# Designing a minibinder against TsaE

The target is tRNA threonylcarbamoyladenosine biosynthesis protein TsaE, from the PVC group.

Target sequence: MLSAGSKKISKFSSSLEETAEIGRSIAKDLAPGAIVAFFGDLGAGKTTLIKSLAAELTGIDPHEVSSPTFTYLHIYKGTGLVYHFDLYRLENATDFLERGFDEFFDAGGICLIEWAERIDPILPEHAHRIEIKHQDENNRIFTFYEKNHV

Starting binder: DDDDDDGLSEEERRRRRRRRIARRRTEWIAQFTRLAEQNRDDPAKARRYTALAAVSDRRLPILLAQP

Modelled complex:
């Protein structure tokens, strides 16, 4: 569950292109070992954000980024290292731990986690949380929840 | 590149990583055991926490046995 006490920042997008620019902007603020958890409805907005974010972090072609679905995890290696999880088909957090996927949190790359709700009880406290809400057919709000280090 | 590292070998970096993973699992065992106890009056919730503690514990010996 998202923390009500966390500092949050919202960004508005009215197009897939604006969503892609938001993804590239997020990438500039991430360091190796970061975890980015995505919450909210499935849709083209989330996919576009993740494609732009992963491509910026690794230098790979955005067309090579796709949601893992059946395999839960895609690994992208380039100028950076990204572990892209899609937990839609995951039953629960126990299944995640049984598969040993938590070990990637410490593997030195950046974890991008779709359907992070599935593992909410085991998300590290330092994980960046991004909530996606649809305002209408063409407009989305991306809410970024940051933990205060002080 | 080894020149960018603070003198740690690849073997030592792997060992430190395994220790971090094991520590997190140990902390989860304690946390979820406590949460299961605190939620005894909600059987579905208690079962979820018990399962999380159990699976955390099951993989810990495997992690600790690696060289």
């Amino acid at each position: 569950m998202l923390s009500a006490g966390s500092k949050k920042i919202s960004k508005f997008s009215s197009s897939l292109e604006e969503t892609a620019e938001i993804g590239r902007s997020i990438a500039k603020d991430l360091a190796p070992g970061a975890i980015v958890a995505f919450f909210g409805d499935l849709g083209a907005g989330k996919t576009t954000l993740i494609k732009s974010l992963a491509a910026e972090l690794t230098g790979i072609d955005p067309h090579e980024v796709s949601s893992p679905t059946f395999t839960y995890l895609h690994i992208y290696k380039g100028t950076g290292l990204v572990y892209h999880f899609d937990l839609y088909r995951l039953e629960n957090a126990t299944d995640f731990l049984e598969r040993g996927f938590d070990e990637f949190f410490d593997a030195g790359g950046i974890c991008l986690i779709e359907w992070a709700e599935r593992i909410d009880p085991i998300l590290p406290e330092h994980a960046h949380r991004i909530e996606i809400k649809h305002q209408d057919e063409n407009n989305r709000i991306f809410t970024f929840y940051e933990k205060n280090h002080v | 590149d080894d020149d960018d590292d603070d003198g740690l070998s690849e073997e030592e970096r792997r060992r430190r990583r395994r220790r971090r993973i094991a520590r997190r699992r140990t902390e989860w065992i304690a946390q979820f055991t406590r949460l299961a106890e605190q939620n005894r009056d909600d059987p579905a919730k208690a079962r979820r926490y018990t399962a999380l503690a159990a699976v955390s514990d099951r993989r810990l010996p495997i992690l600790l046995a690696q060289p």

All structures and outcomes here are computed predictions, untested by experiment.

Trial 1. The starting binder, our first baseline, receives I21->F, V55->K and L63->R. In helix 1, I21 rests against target E103 and D106. In helix 2, V55 sits against target T94, L97 and E98, while L63 grazes E103. Predicted affinity falls sharply, and no reliable binding pose emerges. A long, charged lysine may fit poorly where compact valine meets target L97, though any of the mutations could contribute.

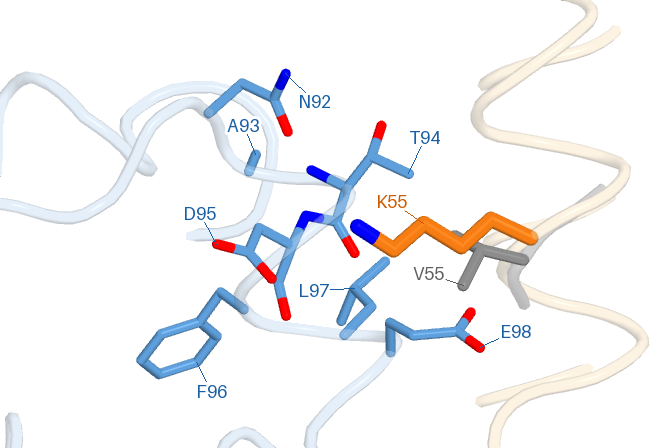
V55->K overlaid on the baseline pose near target T94, L97 and E98, with the old side chain gray, the new one orange and target residues blue. Here and below, any dashes link polar atoms that lie close in one sampled model; only those that persist from model to model count as bonds in the text.

Trial 2. Next come F32->I, A51->D and L52->E. Binder F32 lies against target P121 and I122, A51 brushes T94, and L52 covers A93, T94 and P121. The variant ranks far lower and cannot be placed with confidence. Burying carboxylates is costly, so two new acids probably suit this largely nonpolar patch badly.

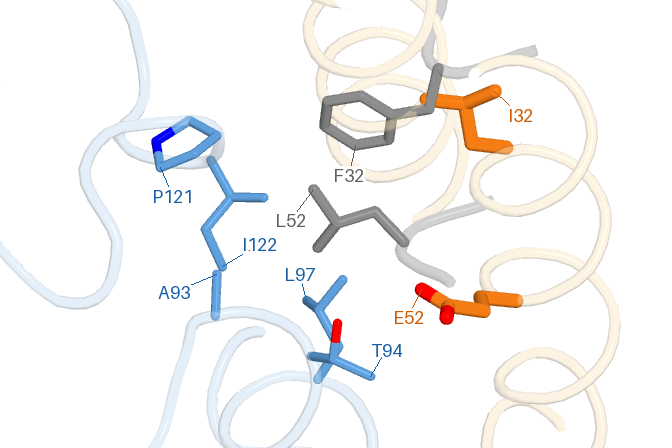
L52->E and F32->I overlaid on the baseline pose, with target A93, T94, P121 and I122.

Trial 3. This trial combines R25->E, R58->L and L63->A. Binder R25 forms a salt bridge with target D102 and leans on L97, hydrogen-bonding to its backbone. R58 pairs with target E98, and L63 just reaches E103. Predicted affinity drops steeply, leaving the pose uncertain. A likely cause is that two target acids lose their positive partners, with one now offered a like charge.

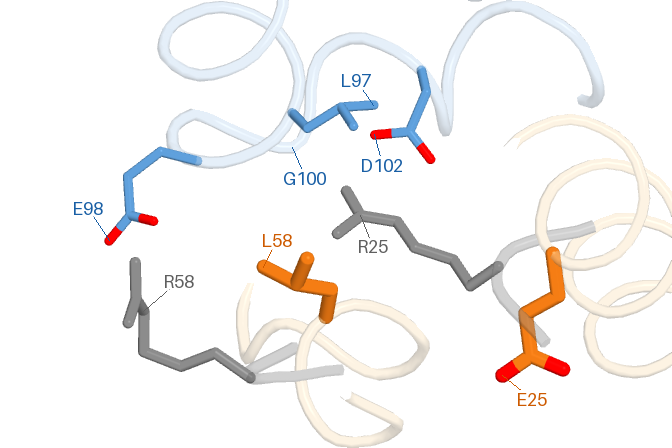
R58->L and R25->E superimposed on the baseline pose beside target L97, E98 and D102.

Trial 4. I29->T, K45->L and I62->A change binder residues that have no steady contact with the target. The design ranks lower and lacks a dependable pose. The contacts do not explain this, although replacing two isoleucines might disturb the binder's own packing.

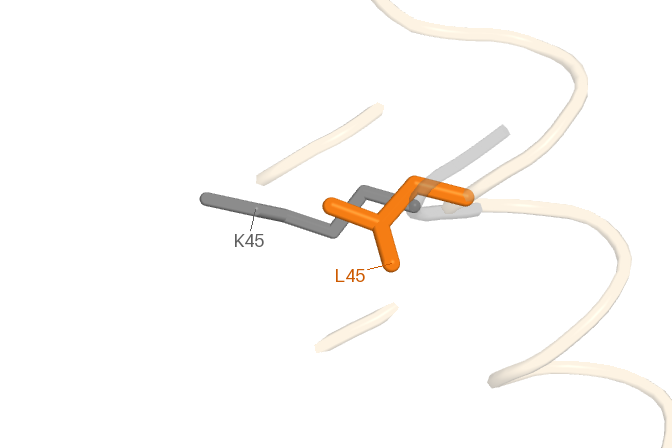
K45->L overlaid on the baseline pose, with no target residue near enough to draw.

Trial 5. The mutations are R25->A, W28->Y and A51->Y. Binder R25 and W28 both meet target L97 and D102, with W28 also reaching I122, and A51 lightly touches T94. Predicted affinity falls, and the new contacts cannot be trusted. Alanine cannot make a salt bridge, and tyrosine offers less surface than tryptophan, so both changes plausibly weaken the middle of the interface.

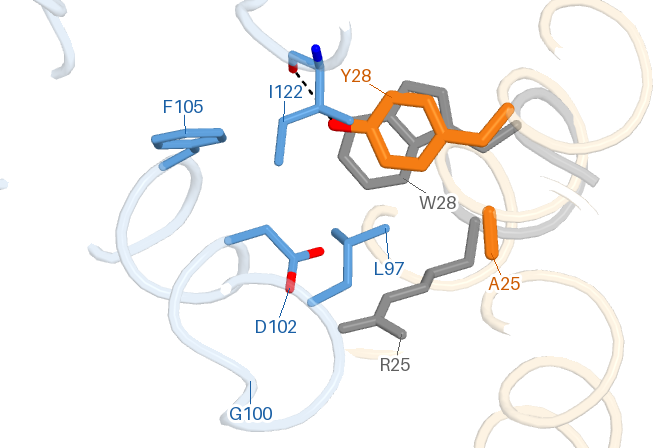
W28->Y and R25->A with target L97, D102, F105 and I122.

Trial 6. R17->A, R20->P and R24->F alter one face of helix 1. Binder R17 hydrogen-bonds to the backbone of target E103 and D106, while R20 and R24 form salt bridges with D106. The result ranks far lower, with no clear pose. Stripping the positive charge from around target D106 probably hurts, and proline may also distort the helix.

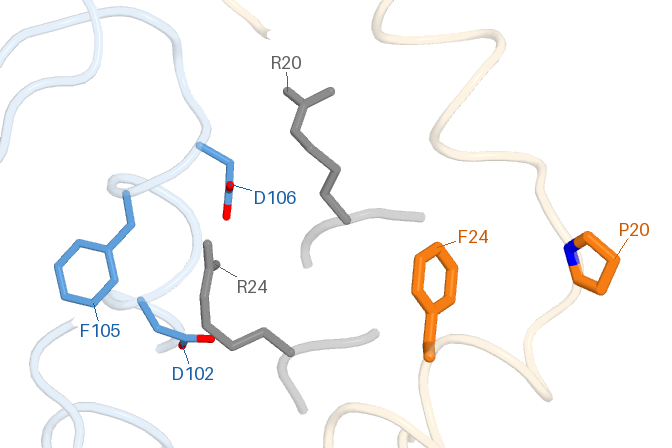
R24->F and R20->P laid onto the baseline pose near target D102, F105 and D106.

Trial 7. Here the binder takes R25->Y, Q38->E and R59->E. R25 pairs with target D102, Q38 has no regular partner, and R59 lies along target E98 while pairing with E103. There is a large fall in predicted affinity, and the placement is unresolved. Each mutation makes the binder more negative, which probably works against it at this acidic site.

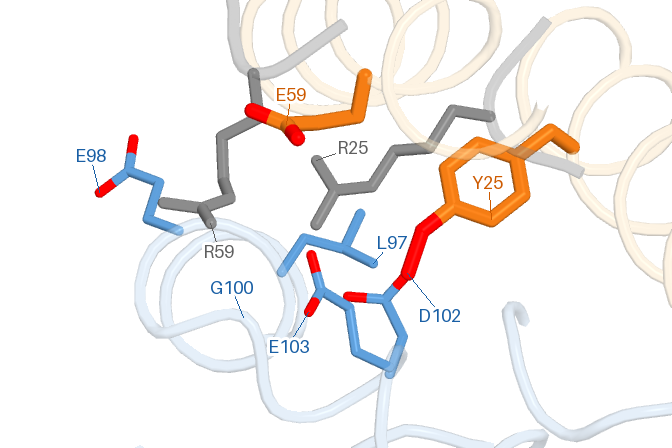
R25->Y and R59->E beside target E98, D102 and E103.

Trial 8. R17->A returns, now with F32->S and L52->N. Binder R17 contacts target E103, D106 and A107, while F32 and L52 together cover A93, T94, P121 and I122. This variant ranks far below the baseline and yields no convincing pose. Small polar side chains are likely poor substitutes for the hydrophobic pair around target P121.

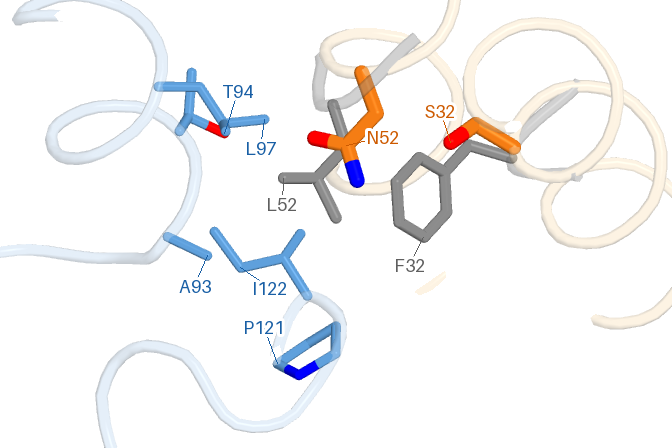
L52->N and F32->S overlaid on the baseline pose by target A93, T94, P121 and I122.

Trial 9. The set is R17->W, R25->N and V55->R. Binder R17 bonds to the target backbone at E103 and D106, R25 engages L97 and D102, and V55 nestles against T94, L97 and E98. Predicted affinity falls a long way, with no reliable pose. Losing the R25 salt bridge may matter, and, as in trial 1, position 55 may not accommodate a long, charged residue.

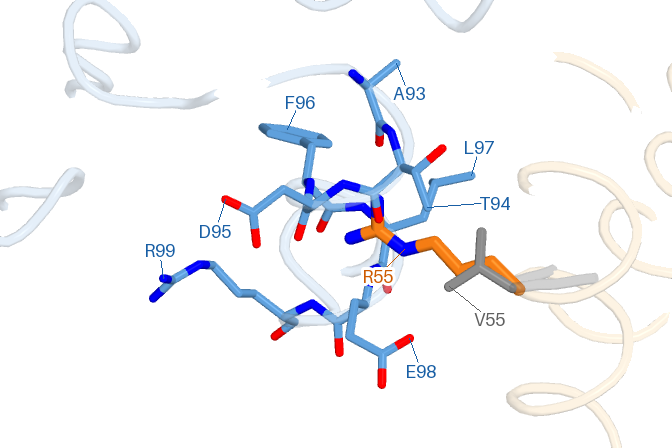
V55->R superimposed on the baseline pose near target T94, L97 and E98.

Trial 10. D2->E, R48->L and L63->D come together. Binder D2, in the opening loop, and R48, in helix 2, make no steady target contact, while L63 grazes target E103. Predicted affinity rises sharply, and all three mutations enter the baseline. L48 brushes target T94, while E2 and D63 have no lasting contacts. Elsewhere, binder R24 gains a salt bridge and a backbone hydrogen bond with target D102, and R25 gains a salt bridge with E103 but loses its hydrogen bond to L97. Better-placed arginines may explain the gain, though no single mutation can be credited.

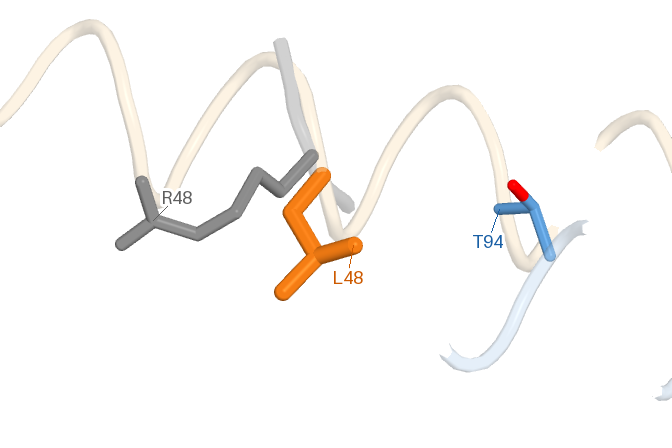
R48->L next to target T94.

Trial 11. The new baseline receives R20->H, I21->T and R58->F. Binder R20 holds both the side chain and backbone of target D106, I21 rests on E103 and D106, and R58 pairs with E98. The design ranks much lower, its pose uncertain. Neither phenylalanine nor a mostly neutral histidine is likely to replace arginine's attraction to an acid.

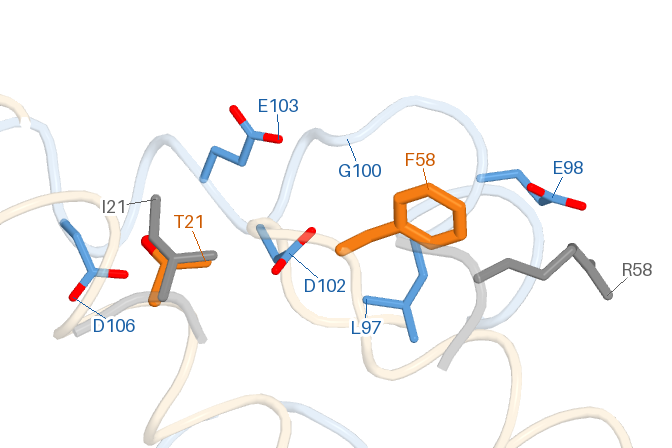
R58->F and I21->T laid onto the baseline pose with target E98, E103 and D106.

Trial 12. R20->G, R24->V and W28->N all shorten side chains in helix 1. Binder R20 pairs with target D106, R24 bridges D102 and D106, and W28 lies against L97, D102 and I122. Predicted affinity plunges, and no trustworthy pose remains. The likely cost is the combined loss of salt bridges and aromatic packing, perhaps with a less stable helix.

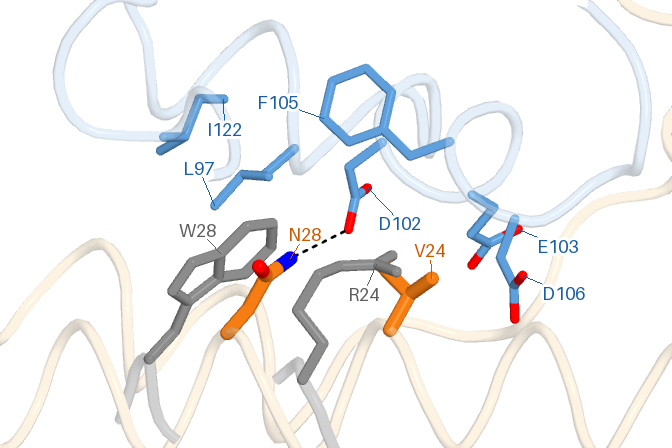
R24->V and W28->N near target L97, D102, D106 and I122.

Trial 13. P61->A and I62->R change the end of helix 2, and Q66->R the loop beyond it. None of the old residues contacts the target consistently. The variant ranks higher and becomes the baseline. The new residues make no steady contact either, but binder R25 now leans on target E103, and R59 loses a hydrogen bond to the L97 backbone. The benefit may be indirect: removing proline could steady the helix, and extra positive charge could attract the acidic site from a distance.

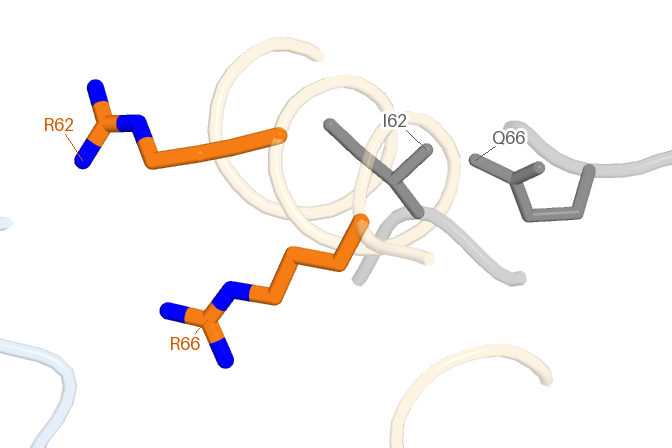
Q66->R and I62->R, with the earlier binder laid onto the new pose and no target residue close enough to draw.

Trial 14. The mutations are E10->P, R17->M and A46->H. Only binder R17 has steady contacts, resting on target D106 and A107 and hydrogen-bonding to the backbone of E103 and D106. Predicted affinity is essentially unchanged, so the baseline stays. M17 keeps the packing without the hydrogen bonds. Binder R18 gains a salt bridge to target E103, while R24 loses its bonds to D102. Gains and losses may cancel, suggesting that R17 is replaceable in this setting.

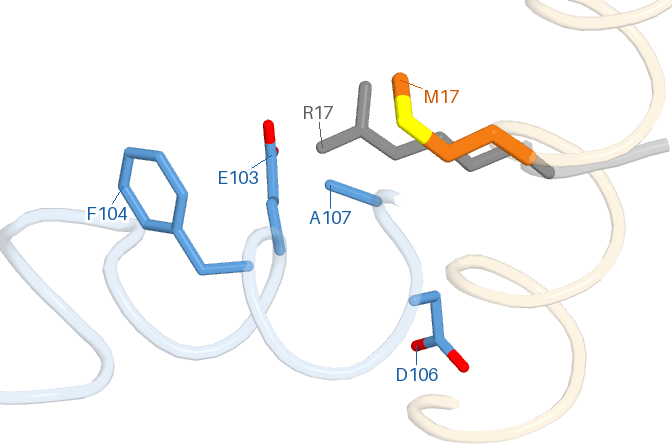
R17->M beside target E103, D106 and A107.

Trial 15. E10->P is now joined by S56->L and D57->K. Binder S56 grazes target L97, and the other two have no regular contacts. This design ranks lower. L56 settles against target L97, W28 reaches F105, and L52 trades P121 for I122, while R20 loses its salt bridge to D106. The larger leucine may shift the binder, adding hydrophobic contact at the expense of more useful interactions.

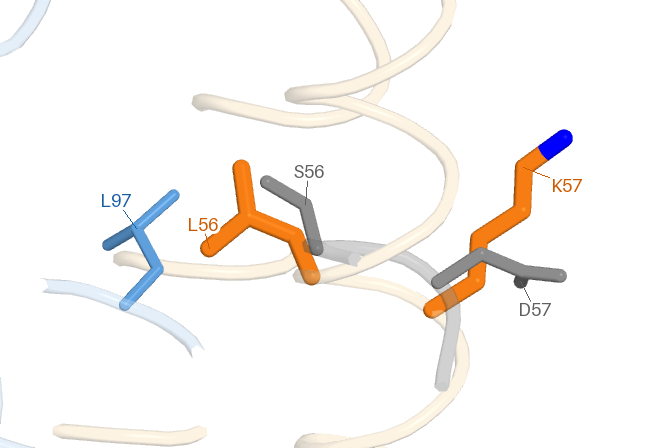
S56->L and D57->K with target L97.

Trial 16. This trial makes D1->P, R17->L and S56->N. Binder D1 has no steady contact, R17 meets target E103, D106 and A107, and S56 brushes L97. Predicted affinity falls heavily. L17 keeps only its packing against target D106, and N56 still just reaches L97. Binder R24 gains packing against target D102, but R20 loses its D106 salt bridge, R25 its packing against E103, and L52 its contact with P121. Since methionine at 17 is tolerated in trial 14, these wider losses seem a better explanation than the missing arginine alone.

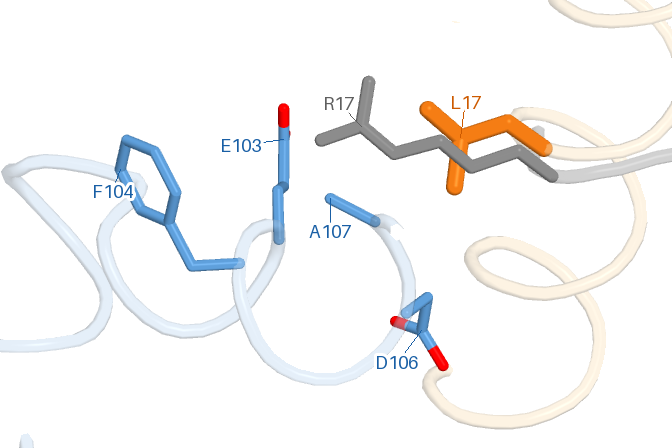
R17->L near target E103, D106 and A107.

Trial 17. R17->T, R20->N and R59->Q swap arginines for neutral polar residues. Binder R17 and R20 both engage target D106, while R59 pairs with E103 and bonds to the E98 backbone. The variant ranks below the baseline. T17 and N20 rest against target D106, Q59 hydrogen-bonds to the backbone of L97 and E98, W28 reaches F105, and L52 reaches I122. These contacts apparently cannot make up for the missing salt bridges and the lost packing of binder R25 against target E103.

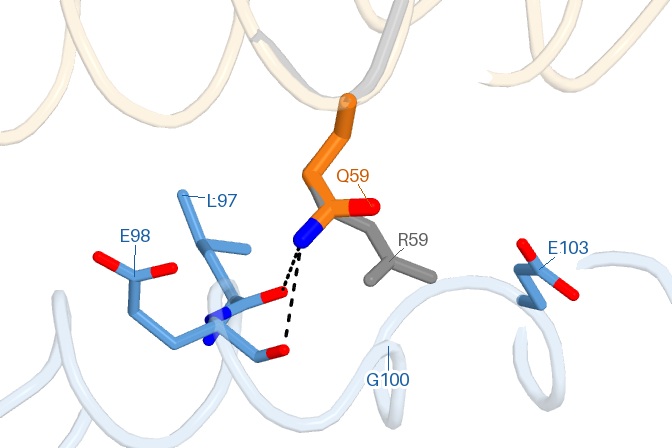
R59->Q with target L97, E98 and E103.

Trial 18. Next are E2->V, R24->H and R25->A. Binder E2 skims target A107 and G108, R24 bridges D102 and D106 while touching F105, and R25 bridges D102 and E103. Predicted affinity drops sharply, and the binder has no dependable placement. Removing both arginines around target D102 probably breaks up the center of the charged network.

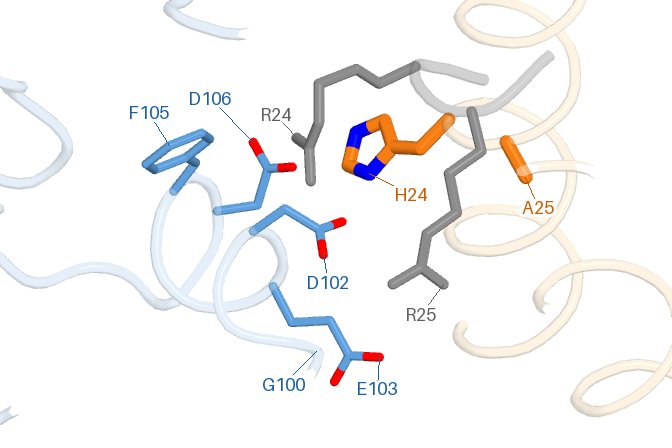
R24->H and R25->A beside target D102, E103, F105 and D106.

Trial 19. R25->Y and R59->E appear again, this time with Y49->L. Binder R25 pairs with target D102 and shares E103 with R59, while Y49 has no steady contact. The design ranks far lower, without a credible pose. The echo of trial 7 points to the shared mutations, which remove two positive charges and would put an acid near target E103.

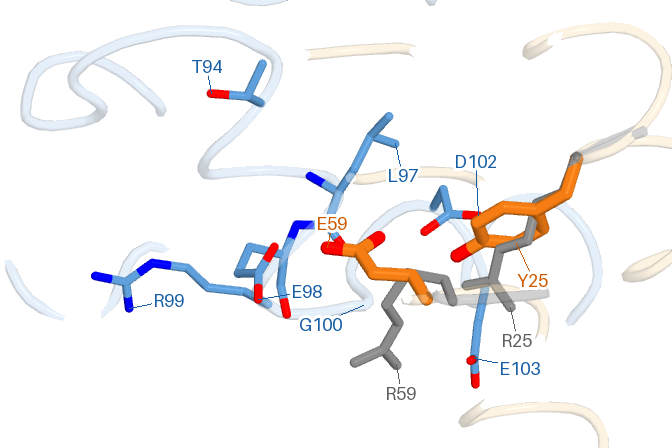
R59->E and R25->Y overlaid on the baseline pose near target E98, D102 and E103.

The best design overall comes from trial 13 and carries D2->E, R48->L, P61->A, I62->R, L63->D and Q66->R. It ranks far higher than the start, and its interface is predicted with confidence.

Final binder: DEDDDDGLSEEERRRRRRRRIARRRTEWIAQFTRLAEQNRDDPAKARLYTALAAVSDRRLARDLARP

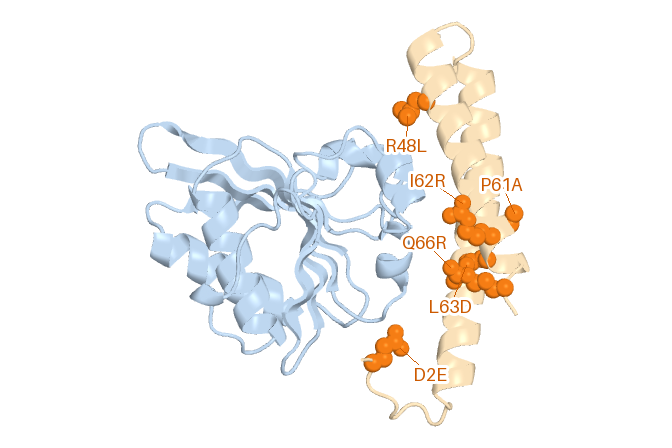
The whole final complex, with the target pale blue, the binder pale orange and side chains that differ from the start as orange spheres.

For this target, the predictions favor arginines facing the acidic patch: binder R20 and R24 at target D106, R24 and R25 at D102, R25 and R59 at E103, and R58 at E98. Binder I21 adds packing against target E103 and D106, and position 17 appears to accept either arginine or methionine, both long and flexible. Alongside the charges, the predictions favor hydrophobic cover for target A93, T94, L97, P121 and I122, supplied by the binder's aromatic W28 and F32 and aliphatic L52 and V55.

The predictions argue against removing the salt-bridging arginines, making the hydrophobic patch polar, or putting a long, charged residue at 55, and they suggest caution about enlarging binder S56. Both gains come from mutations at or beyond the edge of the interface that leave its core residues in place. Because the mutations come in groups, these preferences are inferences, and not every retained change need be helpful: binder D63 sits close to the like charge of target E103.